Minibinder variants against a SnoaL-like domain protein

A proline in the loop near the target's C terminus stood out at this site, offering a rigid nonpolar ring and a backbone carbonyl close to several leucines and methionines. The target was a SnoaL-like domain-containing protein from Actinomycetes, possibly one domain of the full protein. All structures and binding outcomes here were computed predictions, and none was measured in an assay.

Target sequence: MSEAREIMDQMTAAMASKDLAALAACYAEDAVAVTPDQGELRGRDAIRSYMSQLTEAFPDAVYGSLERNEVGSVAIDEGYFIGTHTGQMHTPSGGIVPPTGRQLRLRSCDVARAEDGLITSHHFYWDQLDFMMQLGLLPEPDPGTL

Starting binder: MKSFEELIDDLDPDDPEDWSELLEEAQENGLGYRALEELRKRGIRVTLAQTLNLALAYAEKTGDQDLYRAYVEILVEFFPQLRR

Computed backbone of the complex, before any changes:
Amino acid sequence: MSEAREIMDQMTAAMASKDLAALAACYAEDAVAVTPDQGELRGRDAIRSYMSQLTEAFPDAVYGSLERNEVGSVAIDEGYFIGTHTGQMHTPSGGIVPPTGRQLRLRSCDVARAEDGLITSHHFYWDQLDFMMQLGLLPEPDPGTL
Amino acid sequence: MKSFEELIDDLDPDDPEDWSELLEEAQENGLGYRALEELRKRGIRVTLAQTLNLALAYAEKTGDQDLYRAYVEILVEFFPQLRR
């Protein structure tokens, strides 16, 4: 089991237990994450803040793994981000979306590079349209006007 | 002079020109939601930006001000960098 595989599994476990301190400790101080919704996040503190917002919006979130792979210093996870939108969700503009109560099962892929036992790079891949649709955040036309 | 159906049937999802032609046709004829429905039926991946563009095109053409404002709010709240 590679160093990258081990630290990625630790990070996933910390996220599942909502242990933000343990989660942050999985990342290098200058780690960089790339996200579909907020773009590039530089540093452990920015990544911790991003993950904290996820756990706030989805307090029951877990990762449902389909496949876990490793190549050299890189770990790759394919699966689903699963949770219920029961907490406040922060928008990129700084707004707040109240809990919708909707369930989310979001297909995702995570690619993380590790160095010296810490994640230095973490690319998040998931579909923003699918996210919005599952949470019911896209307006629908009135049937009578179609 | 492709019809709406031909634009959908001939769409290369990786060709930005094809998307521009589809959006233009949808804007002129109020077909934004029909385009979304047809693309979904065919399993064609549509980006969030393309979804918003087609939905806004529908709202503008049909004069549905409530729907238009709702999508503008989505754009402002979730995609502040994608203002047109």
């Amino acid at each position: 089991m590679s160093e990258a595989r081990e630290i990625m599994d630790q990070m996933t476990a910390a996220m599942a237990s909502k242990d933000l301190a343990a989660l942050a400790a999985c990342y290098a101080e200058d780690a960089v994450a790339v996200t579909p919704d907020q773009g590039e996040l530089r540093g452990r503190d920015a990544i911790r803040s991003y993950m904290s917002q996820l756990t706030e919006a989805f307090p029951d979130a877990v990762y449902g793994s389909l496949e876990r792979n490793e190549v050299g210093s890189v770990a790759i996870d394919e699966g689903y981000f699963i949770g219920t939108h029961t907490g406040q969700m922060h928008t990129p503009s700084g707004g707040i979306v109240p809990p919708t109560g909707r369930q989310l099962r979001l297909r995702s892929c995570d690619v993380a590079r590790a160095e010296d036992g810490l994640i230095t790079s973490h690319h998040f891949y998931w579909d923003q349209l699918d996210f919005m649709m599952q949470l019911g955040l896209l307006p629908e036309p009135d049937p009578g006007t179609l | 002079m492709k019809s709406f159906e031909e634009l959908i049937d001939d769409l290369d999802p990786d060709d930005p020109e094809d998307w521009s032609e589809l959006l233009e046709e949808a804007q002129e004829n109020g077909l934004g939601y029909r385009a979304l429905e047809e693309l979904r039926k065919r399993g064609i991946r549509v980006t969030l930006a393309q979804t918003l563009n087609l939905a806004l095109a529908y709202a503008e053409k049909t004069g549905d001000q409530d729907l238009y404002r709702a999508y503008v709010e989505i754009l402002v709240e979730f995609f502040p960098q994608l203002r047109r």

Each step mutated the incumbent, the best design so far, and was compared with it. Mutations were always in the 84-residue binder, and every residue numbered above 84 belongs to the target. The starting design could not be placed on the target with confidence.

Step 1 changed Leu36 to Phe in helix 3, and was likely a setback for predicted binding. Neither version had a reliable pose, so contacts could not explain the result. The start remained the incumbent.

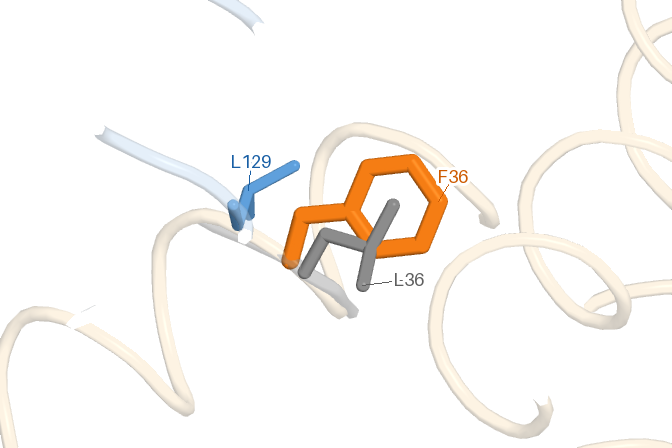
Leu36 to Phe near target Leu129, with the old binder laid onto the new pose, the old side chain gray, the new one orange and the target blue. Throughout, dashed lines are the polar contacts of just the one model drawn; the description keeps to bonds found in a majority of the models.

Step 2 paired Leu67 to Ile with Ile74 to Leu in helix 5, and the takeaway was that predicted binding improved. A pose emerged, with Ile67 against target Glu140 and Pro141, and Leu74 against Met132, Leu138 and Pro139. Both mutations moved a side-chain branch while preserving size and hydrophobicity, which suggested an effect of shape, though neither could be credited alone. The pair became the incumbent.

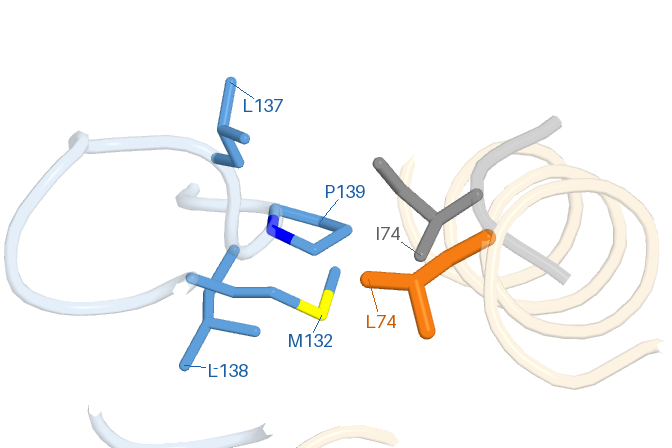
Ile74 to Leu beside target Met132, Leu137, Leu138 and Pro139.

Step 3 combined Ala55 to Leu in helix 4 with Ile67 to Leu and Leu74 to Ile, and predicted affinity went sharply up. Ala55 had made no lasting contact, whereas the longer leucine reached target Leu138. Leu67 kept Pro141 and Ile74 kept Leu138. Binder Leu48 gained Gln128 and Met132, while Tyr33 traded Pro139 and Glu140 for Leu146. This new incumbent differed from the start only by Leu55, so its advantage over the start belonged to that residue, probably through filling a hydrophobic gap.

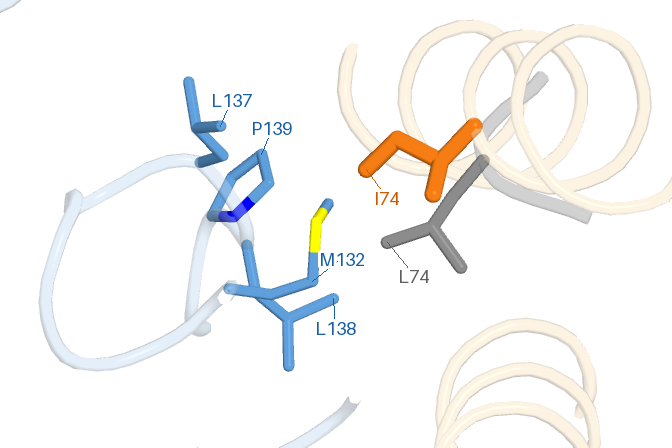
Leu74 to Ile beside target Met132, Leu137, Leu138 and Pro139.

Step 4, Phe78 to Asn in helix 5, was predicted to be a large setback. The ring had rested on target Thr91, Pro92 and Met132, and asparagine replaced this with a hydrogen bond to Gln128. Binder Glu77 also lost its backbone pairing with Ser93, Pro80 left Pro92, and Ile74 left Leu138. A small polar group apparently could not replace a ring bridging two target segments. Phe78 stayed.

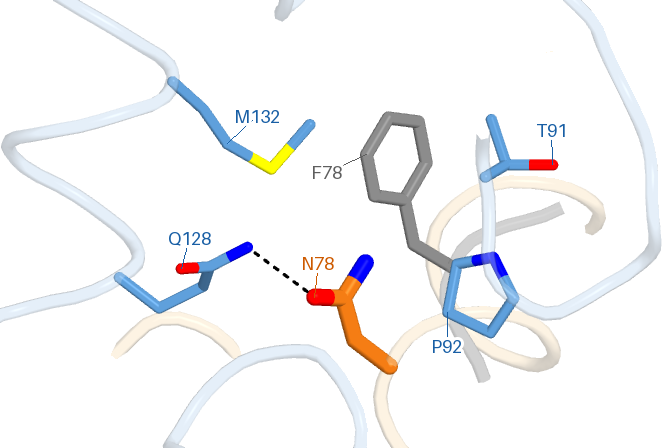
Phe78 to Asn among target Thr91, Pro92, Gln128 and Met132.

Step 5 brought Arg40 to Pro, Leu48 to Ala and Glu77 to Phe, in helices 3, 4 and 5, and modelled binding deteriorated severely. No trustworthy pose remained. Arg40 had grazed target Met133, Leu48 had covered Gln128, Leu129 and Met132, and Glu77 had hydrogen-bonded to Thr91 and Ser93. Proline can disrupt a helix, alanine offers little packing, and a phenyl ring cannot replace those bonds, so any of the three could have contributed. None was kept.

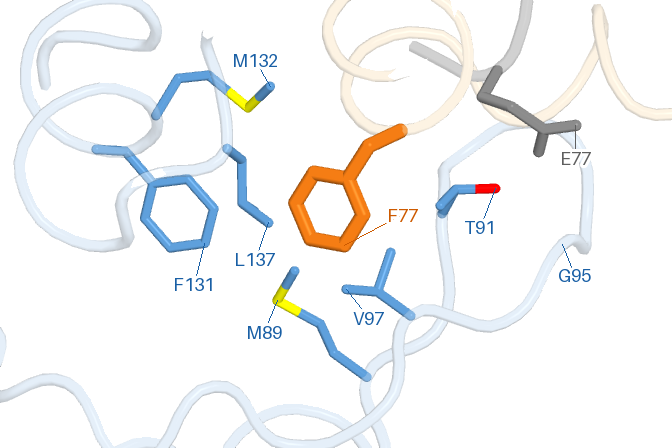
Glu77 to Phe near target Thr91, Gly95 and Met132, with the variant laid onto the earlier pose.

For step 6, Arg40 to Met with Tyr58 to Ala, predicted affinity was far down. The binder again lacked a dependable placement. Tyr58, in helix 4, had lain against target Pro141 and Leu146 and hydrogen-bonded to Thr145, while Arg40 had only brushed Met133. Losing the tyrosine seemed the likelier cause, but it was not tested alone. The incumbent stood.

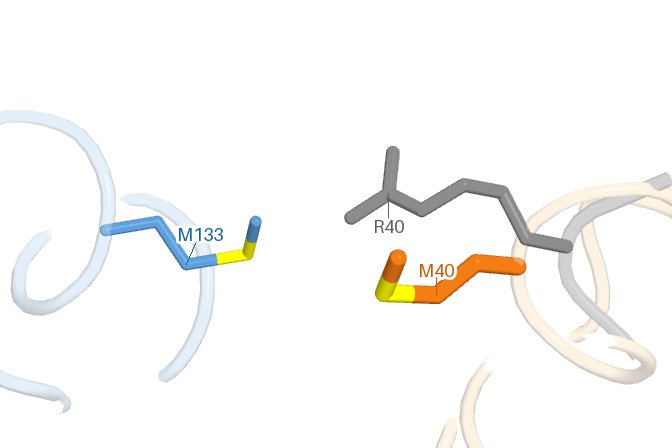
Arg40 to Met near target Met133, with the variant laid onto the earlier pose.

Step 7 joined Leu36 to Phe with Leu56 to Met, and was likely an improvement in predicted binding. Leu36 had had no consistent partner, but the larger ring reached target Met133 and Leu138. Binder Arg40 settled onto Met133, although Ile74 lost Leu138. Position 56, in helix 4, made no stable target contact as either residue. The contacts pointed to Phe36 without isolating it, and both mutations were carried forward. The contrast with step 1 suggested that the ring's value depended on its surroundings, perhaps Leu55 or Met56.

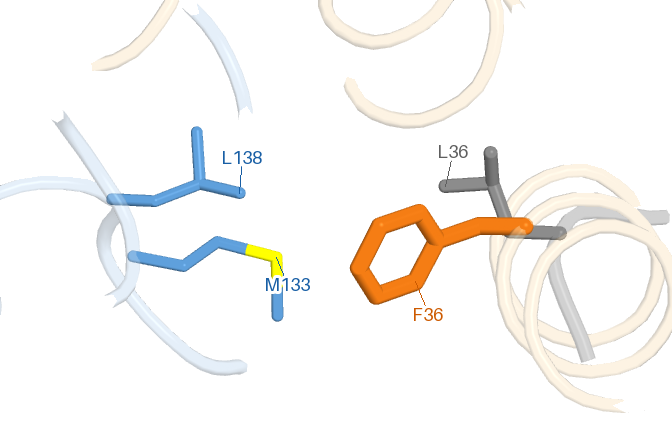
Leu36 to Phe beside target Met133 and Leu138.

Step 8 changed Asp66 to Glu in helix 5, and the takeaway was that computed binding held about steady. Neither residue engaged the target consistently, and lengthening an acidic side chain there apparently mattered little. Asp66 was retained.

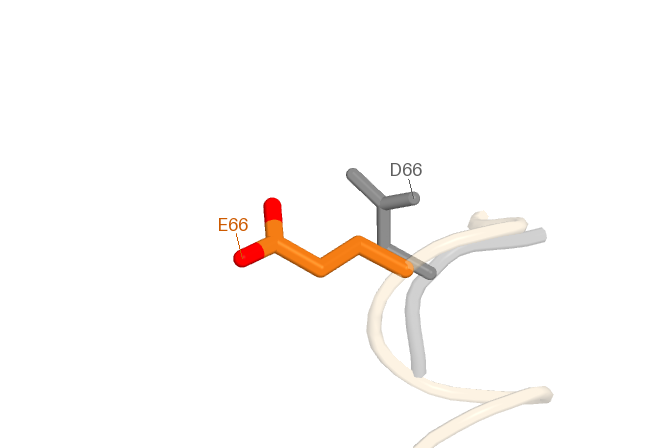
Asp66 to Glu, with no target residue close enough to be drawn.

With step 9, Tyr71 to Phe in helix 5, predicted affinity went down. The ring still lay on target Pro139, but the hydrogen bond to that residue's backbone disappeared. Since the mutation removed only a hydroxyl, its bond to the proline carbonyl was the probable source of the difference. Tyr71 stayed.

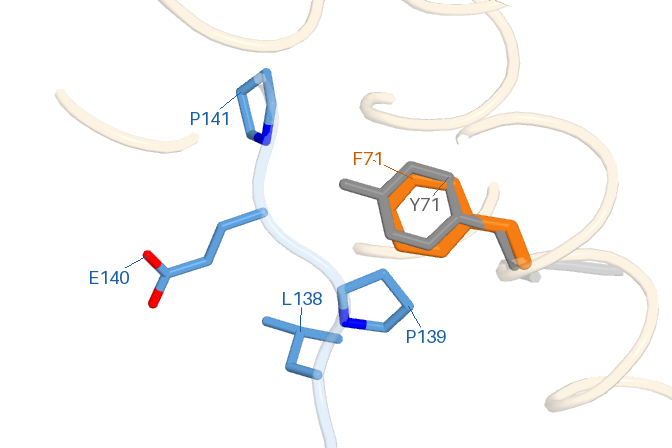
Tyr71 to Phe beside target Leu138, Pro139, Glu140 and Pro141.

Step 10, Leu67 to Ala with Glu77 to Val, was a large predicted setback. Alanine gave up the leucine's contacts with target Pro139 and Pro141. Valine still touched Thr91 but lost all the hydrogen bonds to Thr91 and Ser93, including those made through the backbone. Binder Phe79 gained Gln128, but Tyr33 left Leu146, Phe78 left Pro92, and Tyr58 lost a bond to Thr145. Both ends of helix 5 seemed to have loosened, and neither mutation was kept.

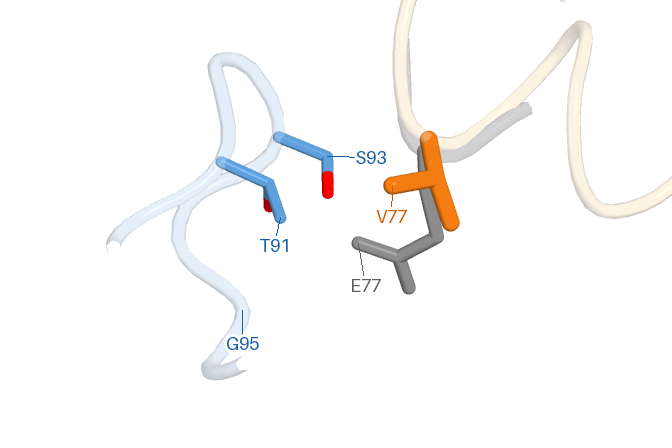
Glu77 to Val beside target Thr91, Ser93 and Gly95.

Step 11 combined Tyr58 to Phe, Ala70 to Leu and Phe78 to Val, and modelled binding deteriorated greatly. The variant had no credible pose. It lacked the Tyr58 hydroxyl that could bond to target Thr145 and the Phe78 ring that had spanned Thr91, Pro92 and Met132. It also added bulk in helix 5 where Ala70 had just grazed Pro139. These possible causes could not be separated, and the incumbent was unchanged.

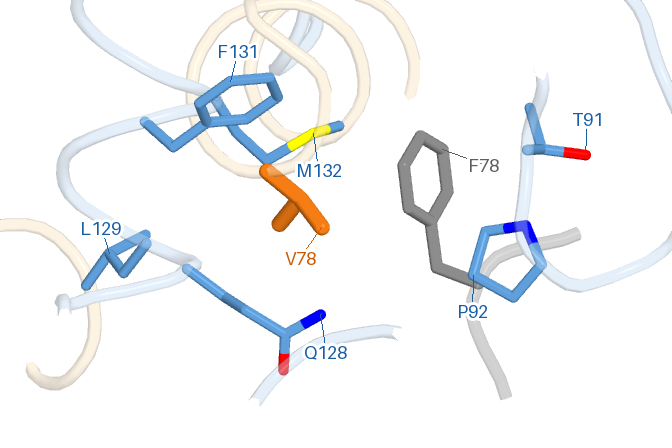
Phe78 to Val near target Thr91, Pro92 and Met132, with the variant laid onto the earlier pose.

For step 12, Thr51 to Ala in helix 4, predicted affinity was up. Both residues touched target Leu129, but with alanine present, binder Phe36 and Val46 also reached it, and Tyr71 gained Leu138. Tyr58 lost its bond to the Thr145 backbone. The smaller, helix-favoring side chain may have let its neighbors close around the target leucine while removing a hydroxyl from a greasy patch. This variant became the incumbent.

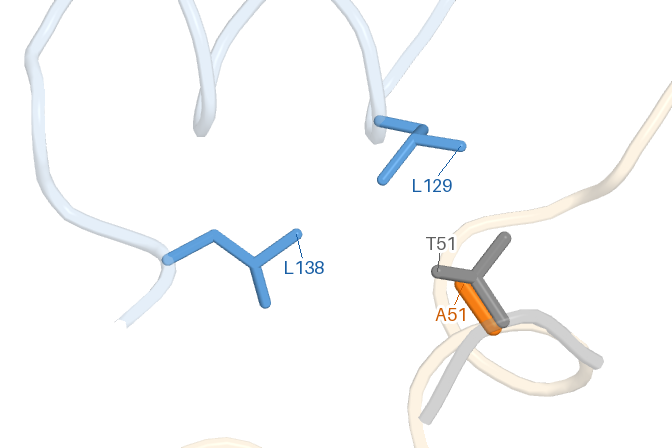
Thr51 to Ala beside target Leu129 and Leu138.

Step 13 made three mutations, Phe36 to Leu, Leu48 to Val and Tyr71 to Phe, and was predicted to be a major setback. Leu36 only skimmed target Leu129, where the ring had covered it and Met133. Val48 fell short of Met132, and Phe71 lost Leu138 and the bond to Pro139. Binder Leu55 and Ile74 also came off Leu138. New contacts at Pro139 and Glu140 apparently did not offset the thinner hydrophobic center, and the set was dropped.

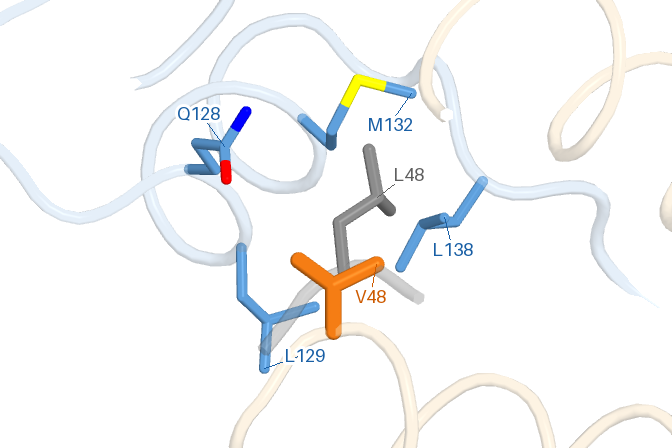
Leu48 to Val among target Gln128, Leu129, Met132 and Leu138.

Step 14 paired Arg40 to Ala with Leu48 to Ile, and the takeaway was that predicted binding deteriorated. Ala40 scarcely reached target Met133, and Ile48 kept Leu129 but lost Gln128 and Met132. Binder Phe36 and Val46 left Leu129 and Leu55 left Leu138, although Phe78 gained Met89 and Val97. Either the loss of arginine's long aliphatic stem or the branch near the backbone at 48 could have been responsible. The incumbent held.

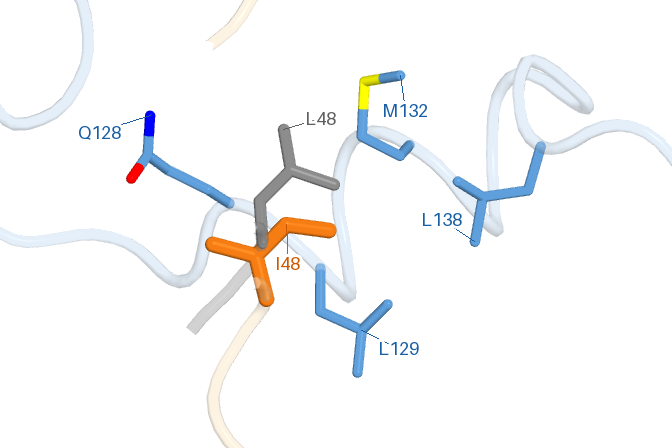
Leu48 to Ile among target Gln128, Leu129, Met132 and Leu138.

Step 15 repeated Tyr71 to Phe, now alongside Ala51, and predicted affinity went down. Phenylalanine stayed on target Pro139 but lost the backbone hydrogen bond and the contact with Leu138. Binder Ala70 gained Pro139, while Tyr58 left Leu146. The agreement with step 9 strengthened the case for the hydroxyl, and Tyr71 was kept.

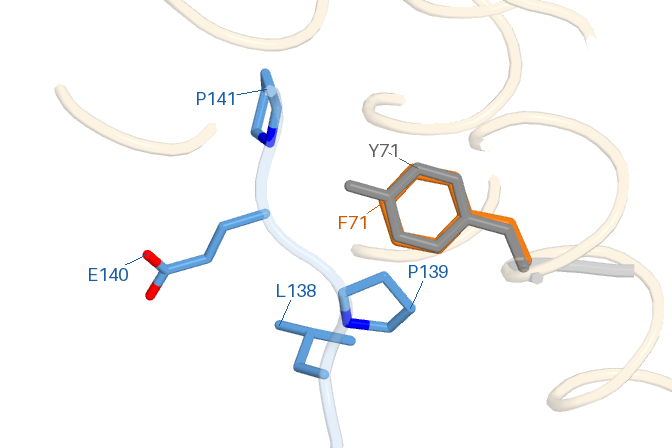
Tyr71 to Phe near target Leu138, Pro139, Glu140 and Pro141.

Step 16, Leu48 to Pro with Leu67 to Phe, was likely a severe setback for predicted binding. The binder could no longer be placed reliably. Leu48 had held target Gln128, Leu129 and Met132, and Leu67 had held Pro139 and Pro141. Proline may have stripped packing from helix 4, and phenylalanine may have crowded the target loop. Neither was adopted.

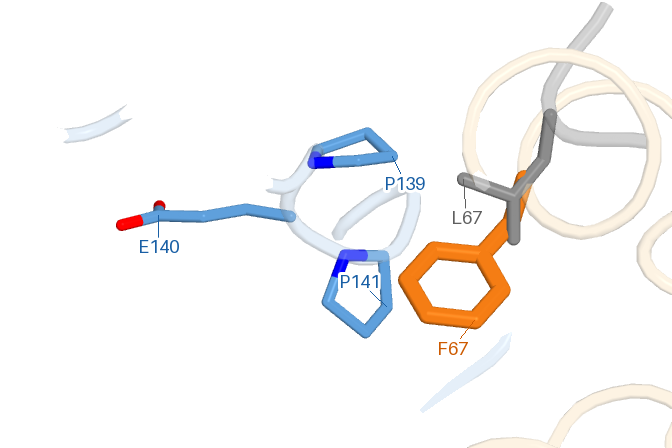
Leu67 to Phe near target Pro139, Glu140 and Pro141.

Step 17 tried Leu67 to Phe alone, and computed binding deteriorated sharply. The ring kept target Pro139 and Pro141 and added Glu140, and binder Leu75, Val76 and Phe78 made new contacts. Across the interface, however, Val46 lost Leu129 and Leu48 lost Gln128 and Leu129. The extra bulk may have tilted the binder away from the target helix, and could have accounted for much of step 16. Leu67 stayed.

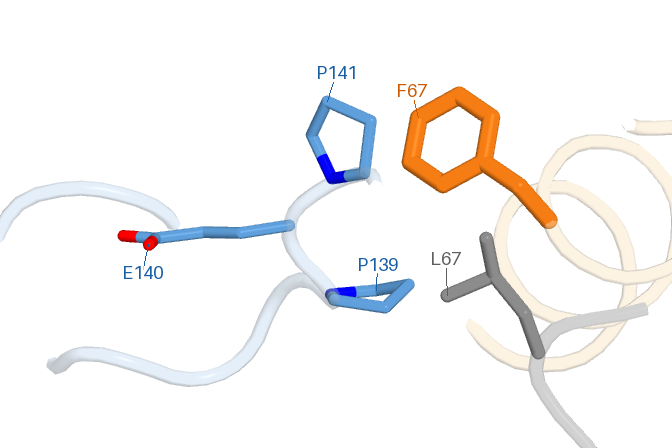
Leu67 to Phe beside target Pro139, Glu140 and Pro141.

The best design overall was the incumbent from step 12, which carried Leu36 to Phe, Thr51 to Ala, Ala55 to Leu and Leu56 to Met. It ranked far above the start in predicted binding, and its interface was modelled with confidence.

Final binder: MKSFEELIDDLDPDDPEDWSELLEEAQENGLGYRAFEELRKRGIRVTLAQALNLLMAYAEKTGDQDLYRAYVEILVEFFPQLRR

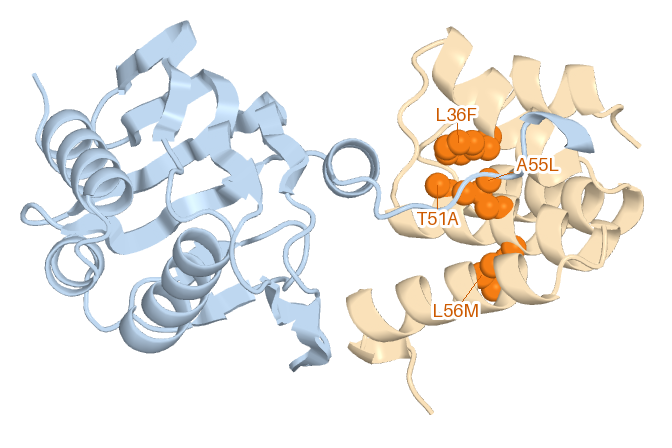
The whole final complex, with the target pale blue, the binder pale orange and the side chains that differ from the start as orange spheres.

The predictions favored a closely fitted hydrophobic surface over target Leu129, Met132, Met133 and Leu138. The clearest evidence was for a leucine at binder position 55, long enough to reach Leu138, and a small alanine at 51 beside Leu129. Phe36, Arg40, Val46, Leu48 and Ile74 completed that surface, though their support came from contacts or combined mutations.

Along the target stretch from Pro139 to Leu146, the predictions favored a tyrosine at binder position 71, supplying both a ring and a hydrogen bond donor, and a medium aliphatic residue at 67, with Tyr33 and Tyr58 covering Pro141 and Leu146. At target Thr91 to Ser93, they favored an aromatic ring at 78 and, less certainly, a hydrogen-bonding glutamate at 77. They argued against a small polar residue at 78, phenylalanine at 67 or 71, and combinations that trimmed several interface side chains or put proline in a helix. Added bulk was favored where it appeared to fill a gap without displacing the rest of the interface.